# Substitutions in a minibinder against a MarR family regulator

The target is a MarR family winged helix-turn-helix transcriptional regulator from Enterocloster.

Target sequence: MNYNALVILYTLDDYKTCTQKQICDWWALPKQTVHGILLDFEKKGYITITSNDKNKRERLIAFTEKGKLFAASVLDKLYEMEENAMQKMSYDQRNQLVTCSTKYYELLKEEIEHGPYIMN

Starting binder sequence: MSLIYREARFVLRIGLLATDDPEALRELVEAMVDVIREIDGDSEAGQELIAEIQSRVDEAIRARR

Predicted starting complex, target first:
Amino acid sequence: MNYNALVILYTLDDYKTCTQKQICDWWALPKQTVHGILLDFEKKGYITITSNDKNKRERLIAFTEKGKLFAASVLDKLYEMEENAMQKMSYDQRNQLVTCSTKYYELLKEEIEHGPYIMN
Amino acid sequence: MSLIYREARFVLRIGLLATDDPEALRELVEAMVDVIREIDGDSEAGQELIAEIQSRVDEAIRARR
């Protein structure tokens, strides 16, 4: 399975609907690459692609029932691997992952507030 | 901007796998959301990401009751 195709499945599994623009922006993927994969998924019956009446440039993407089953067959193996890796970490290591991540974001916020660099 | 969005989703997923503690998860999400708000809080994409993160953590905590 192509990495870009996997990323699109992952995104759609997390959302009821999303747009092609969101997929491109979230993963920094070229529009043409995403479009080709979505057309292939539509051809296979995994997704529906509809125009947003409010904004005709937007493409609304959602799984069909067949698409949900296909995505589950692919993604459940990945999720199981992630869970198994986490279970091999100690309780203390898992706690440190969370507390250190929290601390990192707290420190990053202070750096952003301290410097106007980002907003200029 | 896409790098910050990818990183936030990754960190949230790791947190949800690593702990069942609602308070620890809420602290992580609050810190994460604060950063996103500072960098991209005025944009539609930033506001959508914040709402998504908050909704996902609320659902996860509710499911673990």

All structures and binding outcomes here are computed predictions, with no measurements behind them.

## Trial 1: p.Ala31Trp and p.Met32Tyr

Which way does predicted affinity move with p.Ala31Trp and p.Met32Tyr? Sharply downward from the reference, the best design so far, which is initially the starting binder.

In binder helix 2, Ala31 grazes target Thr102, Tyr105 and Glu106, while Met32 rests against Tyr105. The variant cannot be placed reliably. Added aromatic bulk may crowd this face, but neither substitution is tested alone.

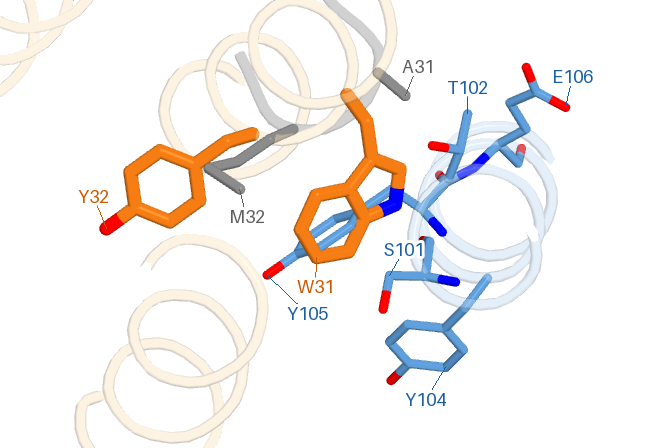
Substitutions p.Ala31Trp and p.Met32Tyr are overlaid on the reference pose near target Thr102, Tyr105 and Glu106, with old side chains gray, new ones orange and target residues blue. These views use one predicted model apiece and draw its polar contacts as dashes; the text counts only contacts that most of the models share.

## Trial 2: p.Glu48Leu

True or false: p.Glu48Leu weakens predicted binding? False; it stays about level.

Glu48, in binder helix 3, hydrogen-bonds to target Gln22. Leucine cannot do so and finds no lasting contact, suggesting that this bond contributes little. The reference stays.

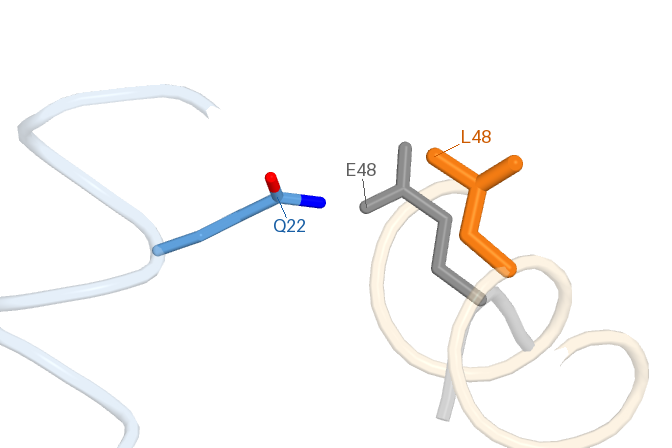
Substitution p.Glu48Leu is shown beside target Gln22.

## Trial 3: p.Leu28Gly and p.Arg56Tyr

What verdict would you give p.Leu28Gly with p.Arg56Tyr? Unfavourable; predicted binding falls steeply.

Binder Leu28 (helix 2) lies against target Ser101 and Thr102, and binder Arg56 (helix 3) forms a salt bridge with target Asp14. No dependable complex emerges for the variant. Glycine removes packing surface and can loosen a helix, while tyrosine removes the charge; either could be responsible.

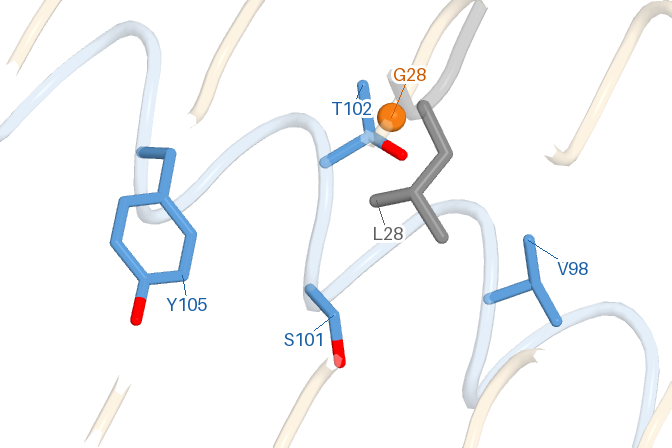
Substitution p.Leu28Gly is shown with target Val98, Ser101, Thr102 and Tyr105.

## Trial 4: p.Arg13Lys

Where does predicted affinity go with p.Arg13Lys? Essentially nowhere, so the reference keeps arginine.

In binder helix 1, Arg13 leans on target Tyr79 and pairs with target Glu82. Lysine preserves that salt bridge and trades Tyr79 for packing and hydrogen bonding with target Tyr10. The shared positive charge may be what matters.

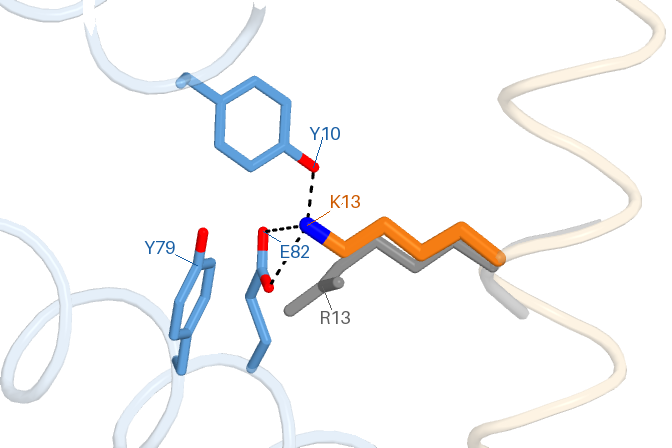
Substitution p.Arg13Lys is shown with target Tyr10, Tyr79 and Glu82.

## Trial 5: p.Glu48Ala

True or false: with p.Glu48Ala, the design is expected to bind less well than the reference? False; it is predicted to bind about as well, and is not adopted.

Like leucine, alanine gives up the hydrogen bond to target Gln22, which again appears dispensable. Elsewhere, binder Ile14 gains contact with target Met86, and binder Glu38 with target Lys109.

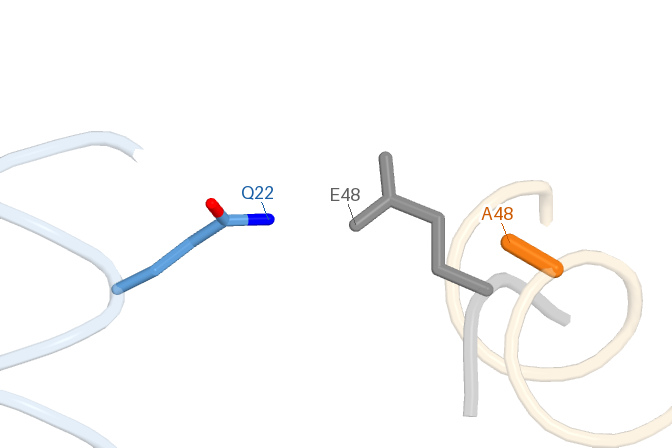
Substitution p.Glu48Ala is shown beside target Gln22.

## Trial 6: p.Arg9Tyr and p.Leu28Thr

How would you judge p.Arg9Tyr with p.Leu28Thr? Unfavourable; computed binding drops greatly.

Arg9, in binder helix 1, hydrogen-bonds to target Tyr15 and lies against target Trp26. Tyrosine removes its charge and flexibility, while threonine at binder position 28 offers less nonpolar surface to target Ser101 and Thr102. The variant's placement is uncertain, and the two effects cannot be separated.

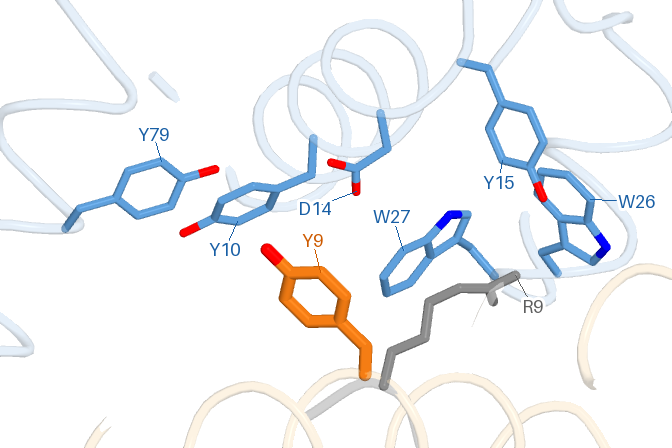
Substitution p.Arg9Tyr is shown near target Tyr10, Tyr15, Trp26 and Trp27.

## Trial 7: p.Ile14Leu and p.Thr19Arg

Which way does modelled affinity move with p.Ile14Leu and p.Thr19Arg? It stays roughly put, and neither is kept.

At position 14 in binder helix 1, both isomers contact target Leu97. In the following loop, threonine's contact with target Val98 gives way to an arginine salt bridge with target Glu83. Binder Asp20 also pairs with target Arg94. These bridges may merely offset lost packing and the cost of shedding water.

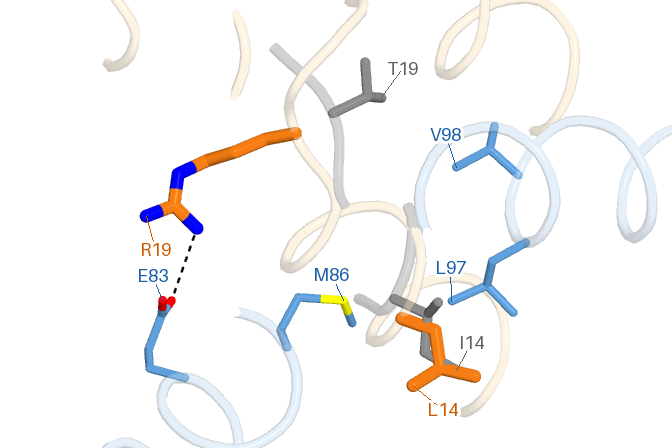
Substitutions p.Ile14Leu and p.Thr19Arg are shown with target Glu83, Met86, Leu97 and Val98.

## Trial 8: p.Met32Leu

True or false: p.Met32Leu lowers predicted affinity? False; it roughly matches the reference, which stays.

Both side chains reach from binder helix 2 to the ring of target Tyr105, suggesting that a medium-sized nonpolar residue suffices. Binder Glu7 gains a hydrogen bond to the same tyrosine without evident benefit.

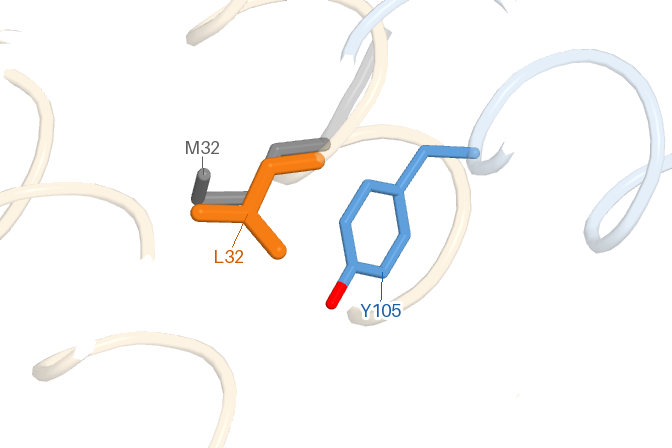
Substitution p.Met32Leu is shown beside target Tyr105.

## Trial 9: p.Glu27Met

What is your verdict on p.Glu27Met? Neutral; predicted binding is flat, and glutamate stays.

Position 27 in binder helix 2 only brushes target Thr102 with either residue. It probably lies too far toward the edge for this change to matter.

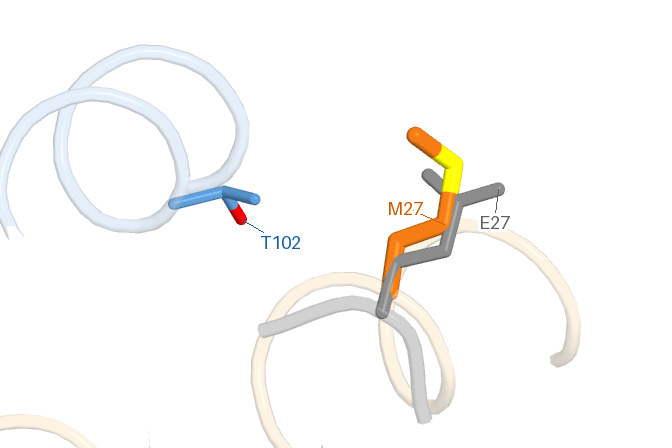
Substitution p.Glu27Met is shown near target Thr102.

## Trial 10: p.Val35Gln

In which direction does p.Val35Gln move predicted affinity? Far downward.

Val35, in binder helix 2, nestles among target Tyr105, Leu108 and Lys109. With glutamine, no convincing bound arrangement is found. A longer, polar side chain probably fits poorly here, burying an amide without suitable hydrogen-bond partners.

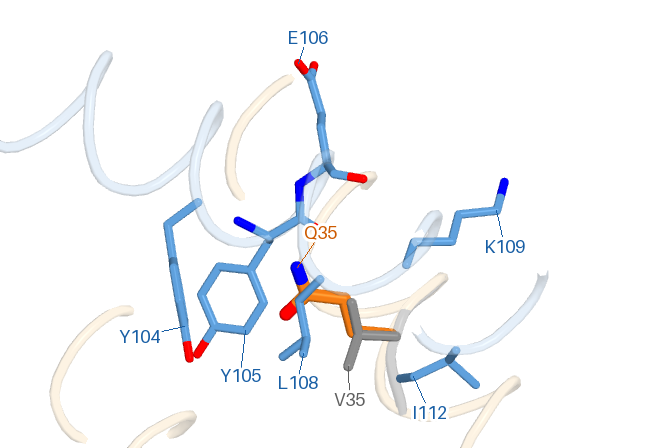
Substitution p.Val35Gln is overlaid on the reference pose near target Tyr105, Leu108, Lys109 and Ile112.

## Trial 11: p.Ala8Gln

True or false: p.Ala8Gln weakens predicted binding? False; it improves, and this variant becomes the reference.

Ala8, in binder helix 1, scarcely reaches target Tyr105, whereas glutamine settles against it. Binder Ser2, Arg9 and Leu17 gain contacts with target Ala28, Trp27 and Glu82, respectively. Binder Thr19 leaves target Val98, and binder Asp34 loses its salt bridge to target Lys109. Glutamine's reach may help directly or through this wider adjustment.

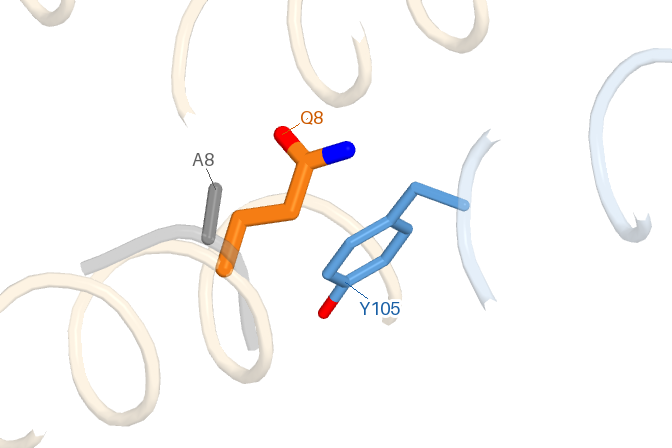
Substitution p.Ala8Gln is shown beside target Tyr105.

## Trial 12: p.Leu3Gln and p.Ala24Arg

What verdict do p.Leu3Gln and p.Ala24Arg earn together? Unfavourable; predicted binding falls far below the new reference.

Leu3, in the binder's opening loop, skims target Ala28; glutamine finds no stable partner. Ala24, in binder helix 2, grazes target Val98; arginine hydrogen-bonds to target Thr99. Meanwhile, binder Ser2 leaves target Ala28, and binder Arg9 and Phe10 leave target Trp27. That lost packing may outweigh the new bond.

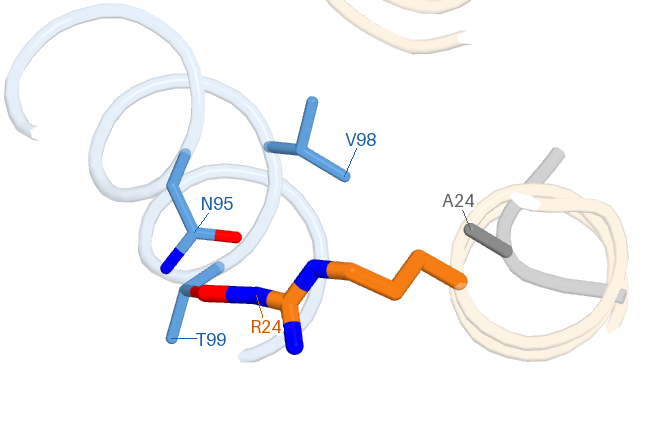
Substitution p.Ala24Arg is shown with target Asn95, Val98 and Thr99.

## Trial 13: p.Phe10Tyr and p.Glu52Leu

Which way does computed affinity move with p.Phe10Tyr and p.Glu52Leu? Downward.

Phe10, in binder helix 1, contacts target Tyr3 and Trp27, but tyrosine holds neither. In binder helix 3, leucine keeps Glu52's packing against target Tyr15 and Trp26 but loses its hydrogen bond to Tyr15. Binder Arg9 also loses its bond to that tyrosine. Either the added hydroxyl or the missing polar group could be the cause.

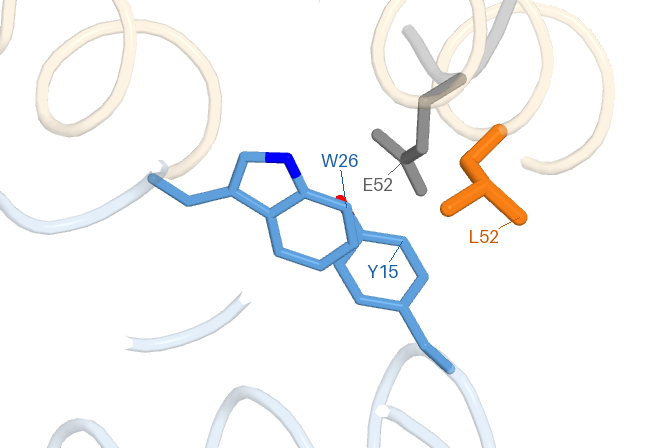
Substitution p.Glu52Leu is shown with target Tyr15 and Trp26.

## Trial 14: p.Gly15Val

True or false: p.Gly15Val lowers predicted affinity? True; it falls below the reference.

Gly15, in binder helix 1, hardly meets target Val98, and valine fills that gap. However, binder Tyr5 and Arg9 lose contact with target Trp26, and Arg9 loses its hydrogen bond to target Tyr15. The added bulk may shift the helix, improving local packing at a cost farther along.

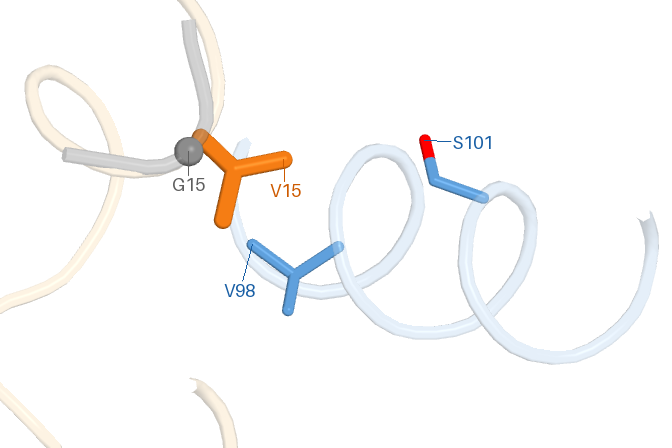
Substitution p.Gly15Val is shown with target Val98 and Ser101.

## Trial 15: p.Ala24Arg

How would you rate p.Ala24Arg alone? Unfavourable; predicted binding goes down.

Where binder Ala24 only grazes target Val98, arginine hydrogen-bonds to target Asn95, including its backbone, and to Thr99. These contacts do not explain the decline. The drop is larger in trial 12, suggesting that p.Leu3Gln adds harm there.

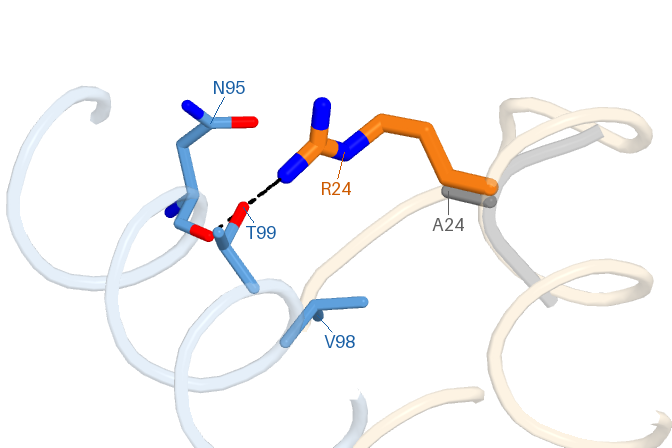
Substitution p.Ala24Arg is shown near target Asn95, Val98 and Thr99.

## Trial 16: p.Leu28Phe

Where does p.Leu28Phe take predicted affinity? Steeply downward.

In binder helix 2, phenylalanine keeps leucine's contact with target Ser101, drops Thr102, and reaches Val98 and Tyr105. Across the interface, binder Arg9 and Phe10 part from target Trp27, and binder Glu52 from target Trp26. The ring may act as a wedge. With the smaller replacements also faring badly, albeit in pairs, this site appears to favour leucine's size and shape.

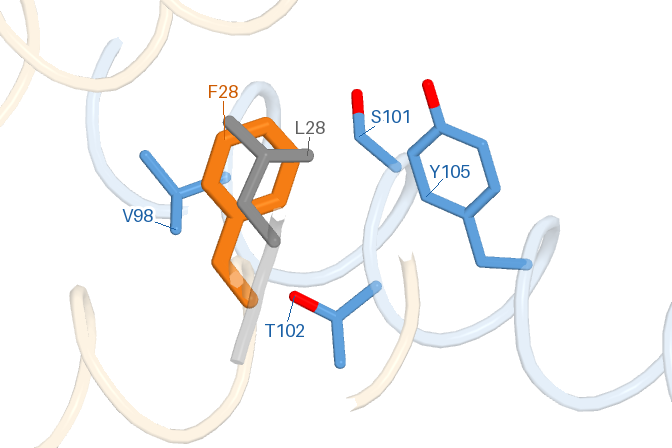
Substitution p.Leu28Phe is shown with target Val98, Ser101, Thr102 and Tyr105.

## Trial 17: p.Glu48Ser and p.Glu52Lys

True or false: p.Glu48Ser with p.Glu52Lys weakens predicted binding? False; it strengthens, and both join Gln8 in the reference.

In the previous reference's helix 3, Glu48 only brushes target Lys21; serine hydrogen-bonds to target Gln22. Lysine retains Glu52's packing against target Tyr15 and Trp26, and replaces its Tyr15 hydrogen bond with bonds to the target backbone at Tyr15 and Thr17. Lysine can donate to backbone carbonyls, as charged glutamate cannot, but neither substitution can be credited alone.

Binder Gln8 also switches from target Tyr105 to a hydrogen bond with Tyr15, while binder Arg9 leaves Tyr15 for target Tyr10 and Glu82.

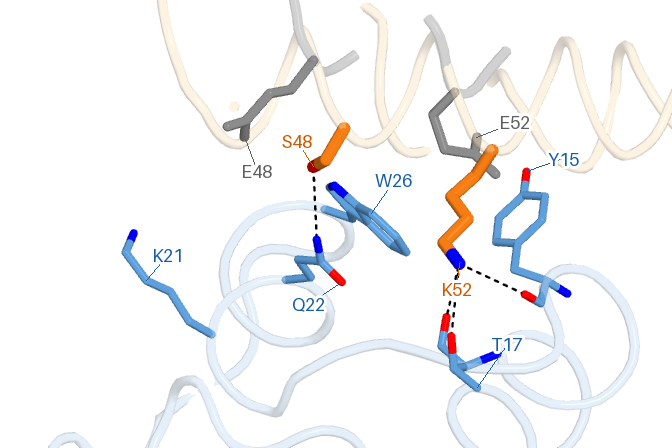
Substitutions p.Glu48Ser and p.Glu52Lys are shown with target Tyr15, Thr17, Lys21, Gln22 and Trp26.

## Trial 18: p.Arg9Gly

What verdict would you give p.Arg9Gly? Unfavourable; predicted binding drops sharply.

Binder Arg9 rests against target Tyr10 and forms a salt bridge with target Glu82. Glycine does neither, and binder Glu7 and Gln8 lose their hydrogen bonds to target Tyr105 and Tyr15, respectively. Arginine probably helps anchor helix 1, which glycine may also destabilise.

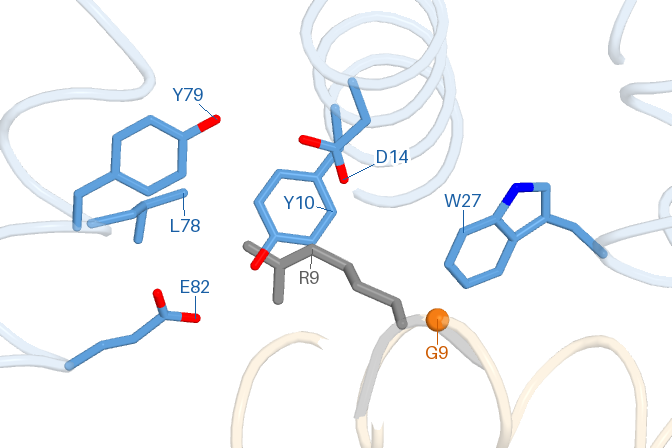
Substitution p.Arg9Gly is shown near target Tyr10, Trp27, Tyr79 and Glu82.

## The best design

The best design carries p.Ala8Gln, p.Glu48Ser and p.Glu52Lys, and is predicted to bind far better than the start, through a confidently modelled interface.

Final sequence: MSLIYREQRFVLRIGLLATDDPEALRELVEAMVDVIREIDGDSEAGQSLIAKIQSRVDEAIRARR

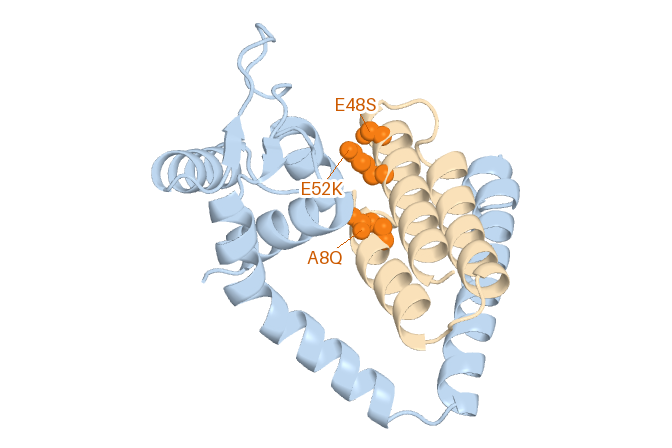
The final complex shows the target in pale blue and the binder in pale orange, with substituted side chains as orange spheres.

## What this target wants from a binder

On binder helix 2, the predictions favour moderately sized nonpolar side chains facing the target helix from Val98 to Lys109: leucine at 28, methionine or leucine at 32, and valine at 35.

On binder helix 1, they favour glutamine at 8, with arginine at 9 and arginine or lysine at 13 to meet target Glu82. On helix 3, they favour Ser48 and Lys52 together, hydrogen-bonding to target Gln22 and the backbone of Tyr15 and Thr17.

They disfavour glycine at binder position 9, valine at 15, arginine at 24, phenylalanine at 28 and glutamine at 35. Extra local contacts do not guarantee better predicted binding, especially when packing against target Trp26 or Trp27 is lost.